# Reading a Lysine-Rich Loop: A Binder for PyrR, Edit by Edit

The most distinctive feature of this site is a proline. It sits in an exposed loop crowded with lysines, offering a rigid, greasy patch amid positive charge. The target is the bifunctional protein PyrR from Betaproteobacteria, and the binder is a 65-residue minibinder built from helices.

Target, PyrR: MNLPNAENLIESLKNKINEMIDENTVLIGVQRGGELILQKILPSLGSAVATGSIDTSFYRDDFSSRGLKIKNKPSKIDTEINGKHIILIDDVFSSGRTVRAAMNEIFDYGRPDKITLAVLIDRNEQELPISPQICIEKISLSKNQHLELVLDENKKFTFQLKESHV

Starting binder: SLSEEEQIEAMFLEIYEEKVGSPDEQLRKALYRMFRRYARENPGLTYEEAARRVLEAYAEFEAEQ

Predicted starting complex, target first:
């Protein structure tokens, strides 16, 4: 299987986001992939765009077995989001459960007027009535396959495909 | 008198001041949410035990950054 070029997908996503930004926009990245994408594209966007990040790693766990280990910074949204248009950024959309958790967290901070979900890849495996408004590429993968966006030592994004057994 | 929820929050805040102590309100709220979820997923722990584990884990994470 040929994985798409991550740098090309990120550039395409940046261009789509750049077309919709205004003074009412807040960009929020879902950790880790979404936050990495946001950090990558932010320097070439408008200088006045407020940002934040959301950690949903607590939804996935080994924390019940041996001891709790925190892997990402907690969520951080330092700006007012009431009445704003949030563009929620993630790398790979699968079941929708991570996005639902992220939206729950957003509504703990306030009440935005609109949330636009923007992803690089949609696996078309929704288990919830949630889908991205912006999706650069759709990819069919096996249920035991996991796609992850990673940053190499040269600061280049690539996709890693991992397999688990069922 | 304090409600049960207010007692839990006061207990958490004491440990938060001891282990983390940051004035960052967003961080404190995020760690409180993590503590409540952790306690719910680990019903054999007291609230104090759950809070200490979460806040100690965060302090270790922060020290490693």
């Amino acid at each position: 299987m040929n994985l798409p070029n991550a740098e090309n997908l990120i550039e395409s996503l940046k261009n789509k986001i750049n077309e919709m930004i205004d003074e009412n926009t807040v960009l929020i990245g879902v950790q880790r992939g979404g936050e990495l994408i946001l950090q990558k594209i932010l320097p070439s966007l408008g200088s006045a765009v407020a940002t934040g990040s959301i950690d949903t790693s607590f939804y996935r766990d080994d924390f019940s077995s041996r001891g709790l280990k925190i892997k990402n910074k907690p969520s951080k949204i330092d700006t007012e989001i009431n009445g704003k248009h949030i563009i929620l950024i993630d790398d790979v959309f699968s079941s929708g459960r991570t996005v639902r958790a992220a939206m729950n967290e957003i509504f703990d901070y306030g009440r935005p007027d609109k949330i636009t979900l923007a992803v690089l890849i949609d696996r078309n495996e929704q288990e919830l009535p949630i889908s991205p408004q912006i999706c650069i590429e759709k990819i069919s993968l096996s249920k035991n396959q996991h796609l992850e966006l990673v940053l190499d030592e040269n600061k280049k994004f690539t996709f890693q495909l991992k397999e688990s057994h069922v | 008198s304090l409600s049960e929820e207010e007692q839990i929050e006061a207990m958490f805040l004491e440990i938060y001041e001891e282990k983390v102590g940051s004035p960052d309100e967003q961080l404190r709220k995020a760690l409180y949410r993590m503590f409540r979820r952790y306690a719910r997923e680990n019903p054999g722990l007291t609230y104090e035990e759950a809070a200490r584990r979460v806040l100690e884990a965060y302090a270790e994470f922060e020290a490693e950054q």

The proline is the target's Pro74. Its loop also supplies Leu68 and Ile70, which are greasy, and Lys69, Lys71, Lys73 and Lys76, which are charged. Beside the loop lie two helical patches: Phe58 with Tyr59, and the acidic Asp108 with Tyr109. The starting binder meets this surface with its second and third helices. Structures and outcomes here all come from a structure prediction model; no assay has measured any of this binding.

Every replacement below is made in the binder. Each step is compared with the baseline, meaning the best design so far.

## 1. R28K + M34L

Both replacements are in helix 2. Arg28 has no steady contact with the target, while Met34 packs against the target's Phe58 and Ile70. Lysine keeps the positive charge at 28, and leucine keeps a greasy side chain at 34.

The variant is predicted to bind about as well as the baseline, which stays unchanged. The model does not settle on a placement for this variant, so its new contacts cannot be read. The small chemical change at both positions is probably why little shifts.

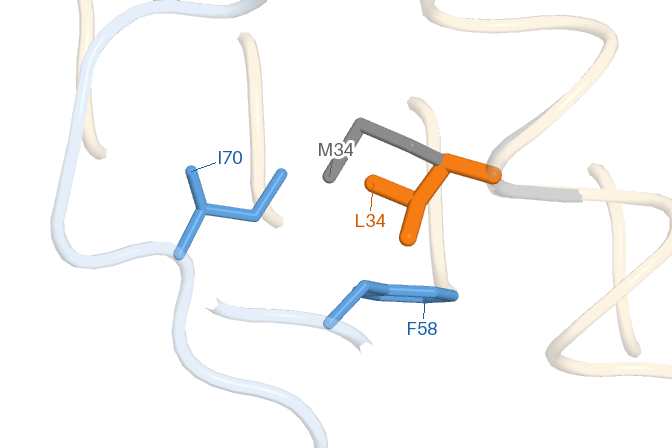
Close-up of M34L, with the variant laid onto the earlier design's pose: old side chain gray, new one orange, and the target's Phe58 and Ile70 blue. In every panel, a dashed line is a polar contact in that particular model; the text goes by what most predictions agree on, which may be fewer bonds.

## 2. R33S + E41K + A57D + E64M

In helix 2, Arg33 forms a salt bridge with the target's Glu105, and Glu41 lightly grazes Phe63. In helix 3, Ala57 packs on Leu68 and Ile70, and Glu64 forms a salt bridge with Lys69.

The predicted effect is negative, so none of the four is carried forward. No reliable set of new contacts emerges. One plausible contributor is A57D, which puts a charge against two greasy target residues, but the four changes cannot be separated.

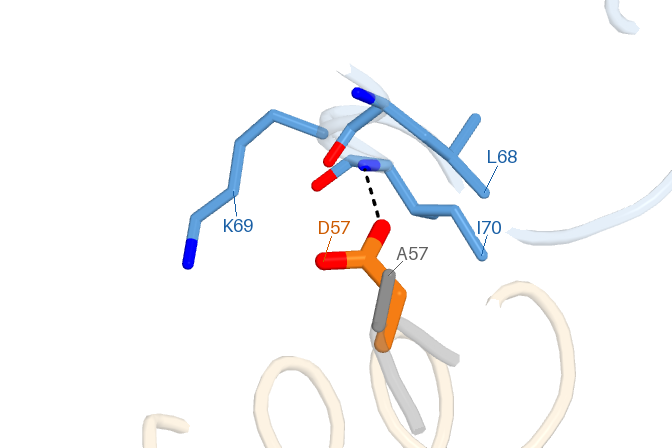
Close-up of A57D beside the target's Leu68, Lys69 and Ile70.

## 3. A10K + R28K + Y38F + R53L

Ala10 and Arg28 have no steady target contact. Arg53, in helix 3, only brushes the target's Leu68. Tyr38, in helix 2, packs on Phe58, Phe63 and Leu68, and phenylalanine there removes just the hydroxyl.

By the model, this variant is as likely to bind as the baseline, which remains in place. Phe38 keeps all three of Tyr38's contacts and Leu53 still brushes Leu68, though the binder's Arg37 loses its packing on Phe58. The preserved aromatic ring at 38 may explain the level result.

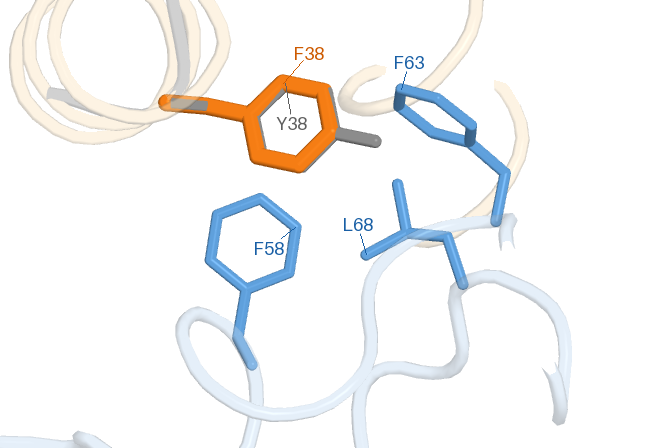
Close-up of Y38F, with the old binder laid onto the new pose, beside the target's Phe58, Phe63 and Leu68.

## 4. Y38Q

The same position is tested alone. The baseline still has Tyr38 resting on the target's Phe58, Phe63 and Leu68; glutamine offers a flexible, polar side chain instead.

The variant is predicted to bind more weakly, and Tyr38 is retained. Its contacts cannot be read with confidence. Since this is a single replacement, the loss belongs to position 38, and the likely reason is that a polar amide is a poor substitute for an aromatic ring on a greasy surface.

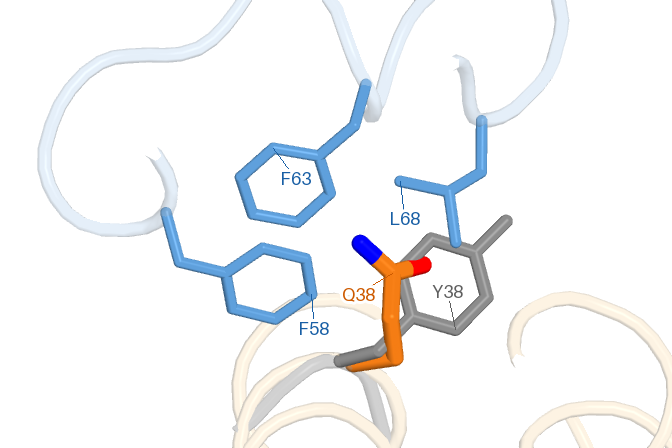
Close-up of Y38Q, with the variant laid onto the earlier design's pose, beside the target's Phe58, Phe63 and Leu68.

## 5. A57R + Y58L

These neighbors sit in helix 3. Ala57 packs on the target's Leu68 and Ile70, and Tyr58 packs on Pro74. Arginine is much larger than alanine and charged; leucine is greasy but has no ring.

This pair is less likely to bind, by the model, and the baseline stands. The new interface is left unresolved. A long, charged side chain probably suits the small, greasy space at 57 badly, although Y58L may share the blame.

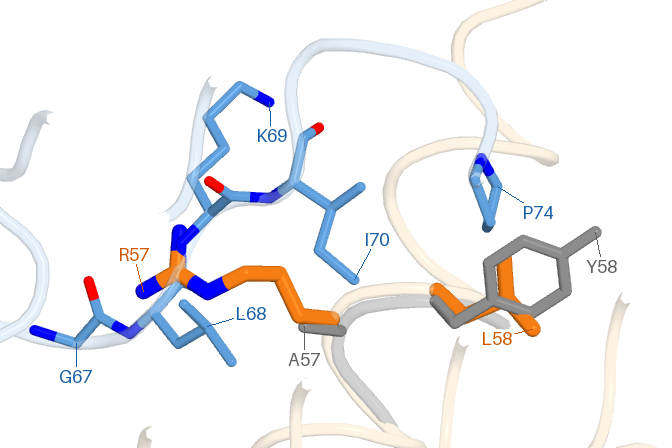
Close-up of A57R and Y58L, with the variant laid onto the earlier design's pose, beside the target's Gly67, Leu68, Lys69, Ile70 and Pro74.

## 6. L27F + M34L + V54G + E64R

Four contacting residues change. In helix 2, Leu27 packs on the target's Pro74 and Met34 on Phe58 and Ile70. In helix 3, Val54 packs on Leu68 and Glu64 pairs with Lys69.

The predicted effect is negative, and the four are dropped. No trustworthy contacts replace the old ones. M34L was tolerated in step 1, which turns suspicion toward the others; E64R, for instance, sets positive charge against positive Lys69. The step cannot say which matters most.

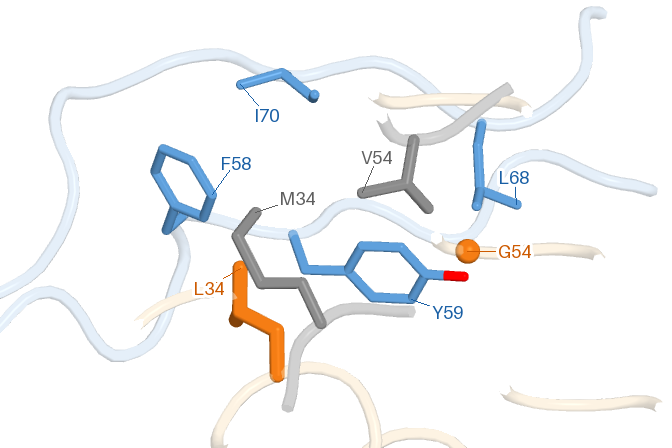
Close-up of M34L and V54G beside the target's Phe58, Tyr59, Leu68 and Ile70.

## 7. R37V + Y38W

Arg37 packs on the target's Phe58, and its neighbor Tyr38 on Phe58, Phe63 and Leu68. Valine is shorter and uncharged; tryptophan has a broader ring system than tyrosine.

The model expects binding on a par with the baseline, so neither replacement is kept. Val37 packs on Phe58 and Phe63, while Trp38 covers Phe63, Ser64 and Leu68. Elsewhere, the binder's Asp24 gains a salt bridge with Lys76, and Arg33 packs on Phe58. Greasy contact is rearranged rather than lost, which may be why the result is level.

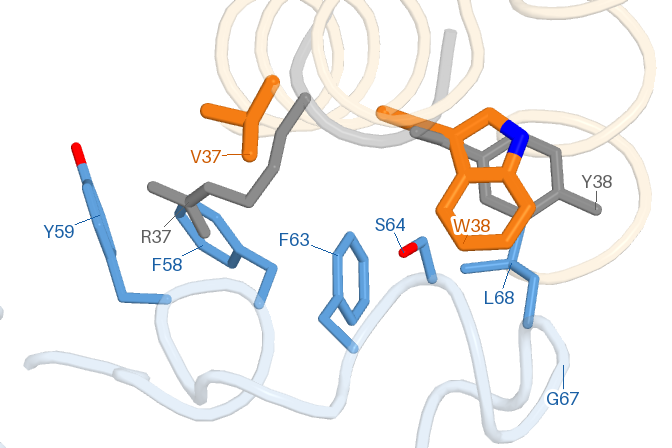
Close-up of Y38W and R37V beside the target's Phe58, Tyr59, Phe63, Ser64, Gly67 and Leu68.

## 8. Y38F + E64P

Tyr38 again touches the target's Phe58, Phe63 and Leu68, and Glu64 holds its salt bridge with Lys69. Phenylalanine keeps the ring; proline removes the negative charge.

The pair is predicted to bind more weakly, leaving the baseline as it was. The variant's contacts stay uncertain. Because Y38F was tolerated among the changes of step 3, losing the charge partner for Lys69 is the likelier cause, though this step does not isolate it.

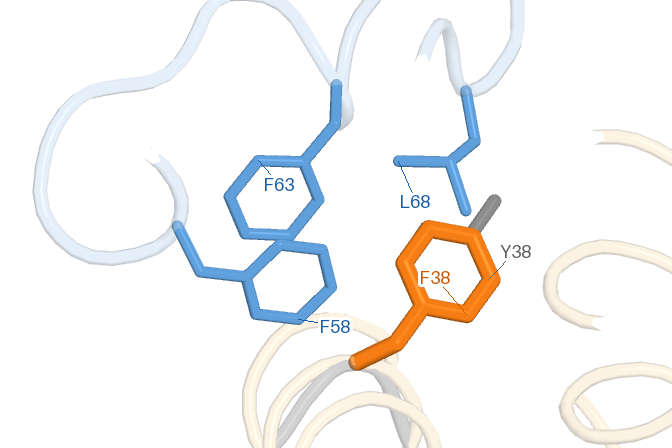
Close-up of Y38F, with the variant laid onto the earlier design's pose, beside the target's Phe58, Phe63 and Leu68.

## 9. R33F

Arg33, in helix 2, forms a salt bridge with the target's Glu105. Phenylalanine gives up that charge for a flat, greasy ring.

This variant is predicted to bind more tightly, and R33F is carried forward into a new baseline. Phe33 packs on Asp108 and Tyr109. Around it, the binder's Lys29 packs on Tyr109, while Arg37 packs on Glu105 and forms a salt bridge with Asp108. A likely reason is that the ring gains an aromatic partner in Tyr109 while Arg37 still answers the acidic patch.

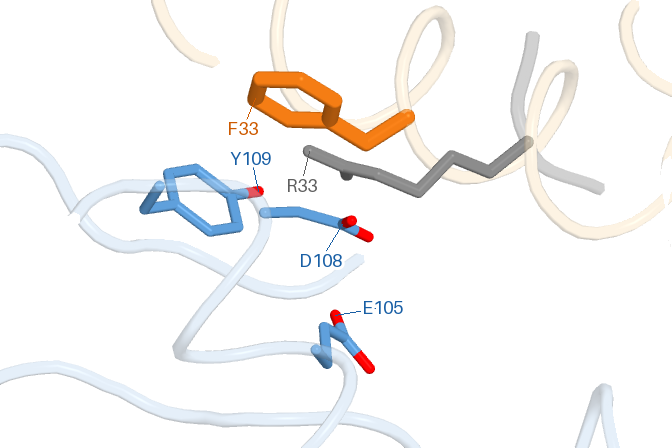
Close-up of R33F beside the target's Glu105, Asp108 and Tyr109.

## 10. R37Y

With Phe33 in place, Arg37 is busier: it packs on and hydrogen-bonds to the target's Tyr59, and forms salt bridges with Glu105 and Asp108. Tyrosine can stack but carries no positive charge.

By the model, the variant is less likely to bind, so Arg37 stays. Tyr37 packs on Phe58, Tyr59 and Phe63. Phe33 shifts from Tyr109 toward Phe58 and Tyr59, Ala30 gains contact with Ser75, and Tyr38 loses Phe58. Added aromatic contact apparently does not repay the lost charge pairing with the two acids.

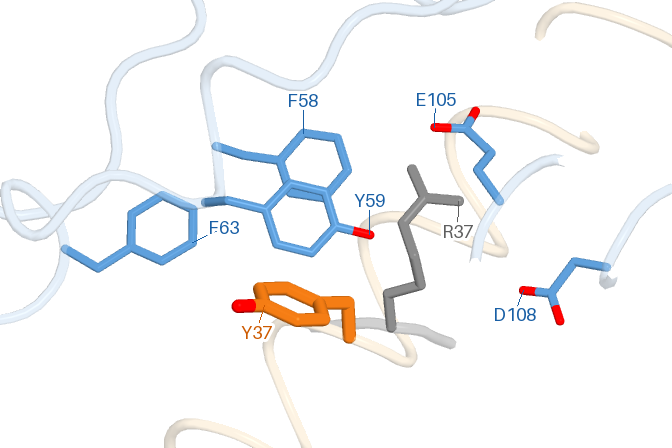
Close-up of R37Y beside the target's Phe58, Tyr59, Phe63, Glu105 and Asp108.

## 11. L31F + F33Y + Y38T + E41M

All four lie in helix 2. Leu31 skims the target's Pro74, Phe33 packs on Asp108 and Tyr109, Tyr38 on Phe58 and Leu68, and Glu41 on Tyr59.

The predicted effect is strongly negative, and the baseline is kept. The model gives no dependable picture of the new contacts. Threonine's loss of the ring at 38 fits the weakening seen with glutamine in step 4, but the size of this drop cannot be assigned to one replacement.

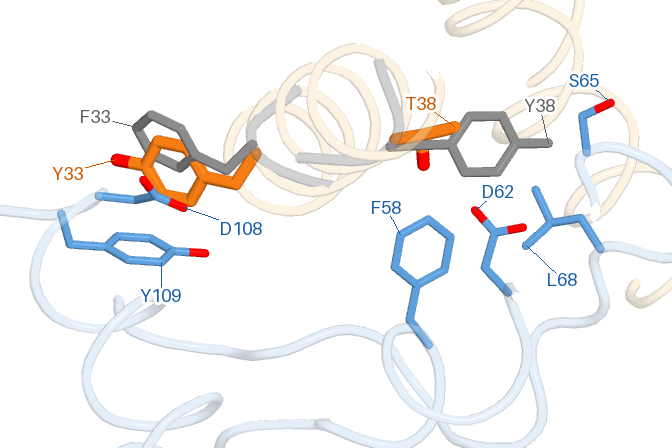
Close-up of F33Y and Y38T, with the variant laid onto the earlier design's pose, beside the target's Phe58, Asp62, Ser65, Leu68, Asp108 and Tyr109.

## 12. F61Y

Phe61, in helix 3, lies along the loop, packing on the target's Ile70, Lys71, Asn72 and Lys73. Tyrosine adds one hydroxyl to the same ring.

The prediction barely moves, so Phe61 remains in the baseline. Tyr61 keeps every packing contact, and its side chain adds a hydrogen bond to the backbone of Lys73. That extra bond brings no clear predicted gain here, perhaps because the ring already supplies most of what this position offers.

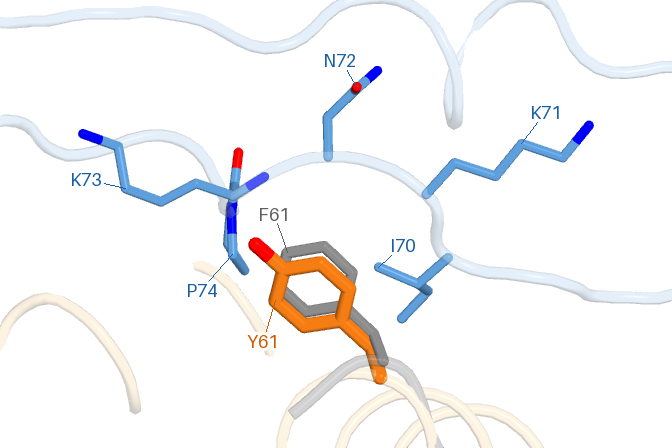
Close-up of F61Y beside the target's Ile70, Lys71, Asn72, Lys73 and Pro74.

## 13. A30L + R37S

Ala30 lightly touches the target's Pro74, Ser75 and Tyr109. Arg37 packs on and hydrogen-bonds to Tyr59, and pairs with Glu105 and Asp108. Leucine enlarges the first side chain; serine shortens the second and removes its charge.

This variant is predicted to bind far more weakly, and neither change is kept. Its interface cannot be read. Losing the positive charge opposite two acids is a likely contributor, in line with step 10, but the share due to A30L is unknown.

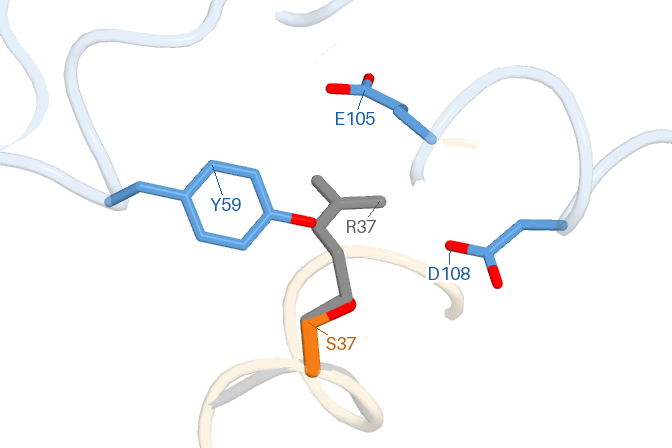
Close-up of R37S, with the variant laid onto the earlier design's pose, beside the target's Tyr59, Glu105 and Asp108.

## 14. Q26W + Y38W + R53M + F61Y

Gln26 packs on the target's Asp78 and hydrogen-bonds to the backbone of Ile77. Tyr38 packs on Phe58 and Leu68, Arg53 brushes Leu68, and Phe61 lines Ile70 through Lys73.

The predicted effect is positive, and all four enter the new baseline. Trp26 packs on Ser75 and Lys76; Trp38 covers Phe58, Arg60 and Leu68; Met53 brushes Arg66 and Leu68. Tyr61 repeats its contacts from step 12, including the bond to Lys73's backbone, while Arg37 loses its hydrogen bond to Tyr59. The broader aromatic surface may help, but the gain belongs to the group.

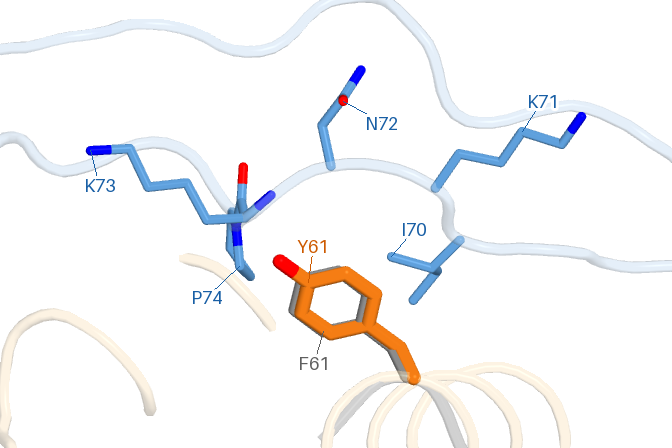
Close-up of F61Y beside the target's Ile70, Lys71, Asn72, Lys73 and Pro74.

## 15. W26Q + F33R + M53R + Y61F

Each replacement restores the starting residue. At present Trp26 packs on the target's Ser75 and Lys76, Phe33 on Asp108 and Tyr109, and Met53 brushes Arg66 and Leu68. Tyr61 lines the loop and bonds to Lys73's backbone.

By the model, this variant is far less likely to bind, and the baseline holds. No clear contacts can be assigned. Removing the ring at 33 is a likely contributor, since adding it alone helped in step 9; the other contributions stay entangled.

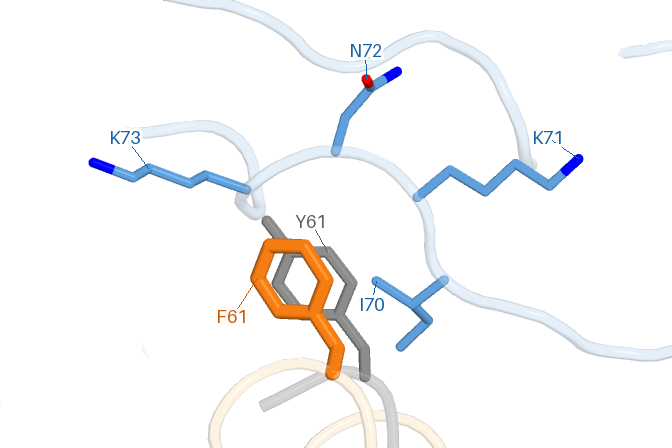
Close-up of Y61F beside the target's Ile70, Lys71, Asn72 and Lys73.

## 16. E56D + Y58F

Both sit in helix 3. Glu56 slightly touches the target's Arg66, and Tyr58 packs on Pro74. Aspartate is a shorter acid; phenylalanine is tyrosine without its hydroxyl.

The pair is predicted to bind more tightly, and both replacements join the baseline. Phe58 still packs on Pro74, while Asp56 has no steady target contact. These contacts do not explain the gain, nor do they show which replacement brings it.

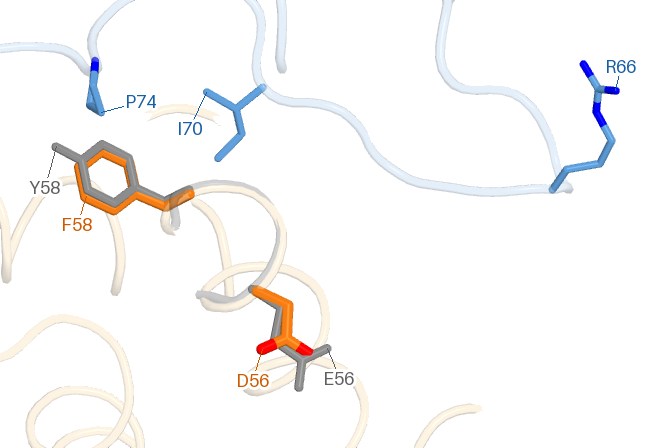
Close-up of Y58F and E56D beside the target's Arg66, Ile70 and Pro74.

## 17. L31P

Leu31, in the middle of helix 2, only grazes the target's Pro74. Proline is also greasy, but it lacks the backbone hydrogen that helices normally use for bonding.

The variant is predicted to bind far more weakly, so Leu31 stays. Pro31 has no steady contact. Trp26 loses Ser75 and Lys76, and Leu27 trades Pro74 for Lys76; Ala30 gains Ser75 and Arg37 gains Phe63. A disturbed helix is the likely cause, since the losses reach well beyond one weakly touching residue.

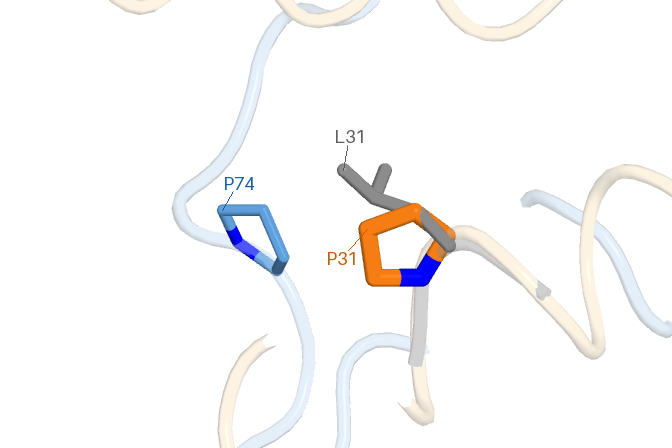
Close-up of L31P beside the target's Pro74.

## 18. A30E + L31F + F33Y + R37H

Four helix 2 residues change. Ala30 lightly touches the target's Pro74, Ser75 and Tyr109, and Leu31 grazes Pro74. Phe33 packs on Asp108 and Tyr109, and Arg37 on Tyr59.

The predicted effect is strongly negative, and none is carried forward. The new contacts remain unresolved. An added acid at 30, near the target's acidic Asp108, and a weaker positive charge at 37 could both hurt, but the step does not separate them.

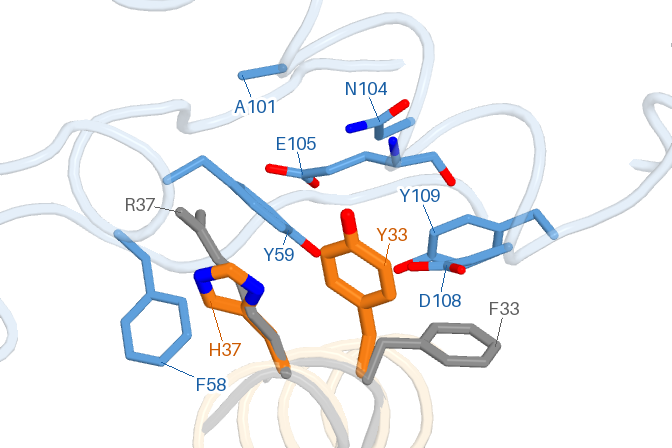
Close-up of R37H and F33Y, with the variant laid onto the earlier design's pose, beside the target's Phe58, Tyr59, Ala101, Asn104, Glu105, Asp108 and Tyr109.

## The final design

The baseline from step 16 is the overall best. It combines R33F, Q26W, Y38W, R53M, F61Y, E56D and Y58F, and is predicted to bind far more tightly than the starting design.

Final binder: SLSEEEQIEAMFLEIYEEKVGSPDEWLRKALYFMFRRWARENPGLTYEEAARMVLDAFAEYEAEQ

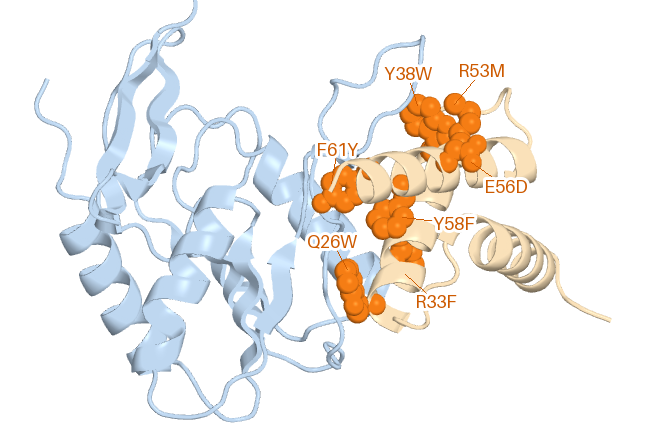
The whole final complex, with the target pale blue, the binder pale orange, and the side chains that differ from the start shown as orange spheres.

## What this target wants from a binder

The predictions favor an aromatic, mostly greasy face with charges only where the target answers them. Position 33 gives the clearest gain: phenylalanine against Asp108 and Tyr109 helps on its own. Tyrosine there appears only in groups that do far worse, so its own effect is unknown.

Position 38 calls for an aromatic ring over Phe58 and Leu68. Glutamine alone weakens predicted binding, while phenylalanine and tryptophan are each tolerated in at least one combination. At 61, phenylalanine and tyrosine both suit the loop from Ile70 to Lys73. At 58, an aromatic ring packs on Pro74, and phenylalanine arrives with a gain shared with E56D. Tryptophan at 26 also belongs to a successful group, without separate proof.

Smaller greasy residues fill the gaps: leucine at 27, methionine at 34, valine at 54 and alanine at 57. Leucine at 34 looks acceptable, whereas both charged replacements at 57 sit in weakened groups.

Charge matters at two places. Arginine at 37 is favored once Phe33 is present, as R37Y shows alone; valine was tolerated only in the earlier setting, alongside Trp38. Glutamate at 64 matches Lys69, and every group that removes it is predicted to weaken, though never in isolation.

What to avoid, then, is a polar side chain at 38, proline at 31 within helix 2, and, more tentatively, charge at 57 or the loss of the acid at 64.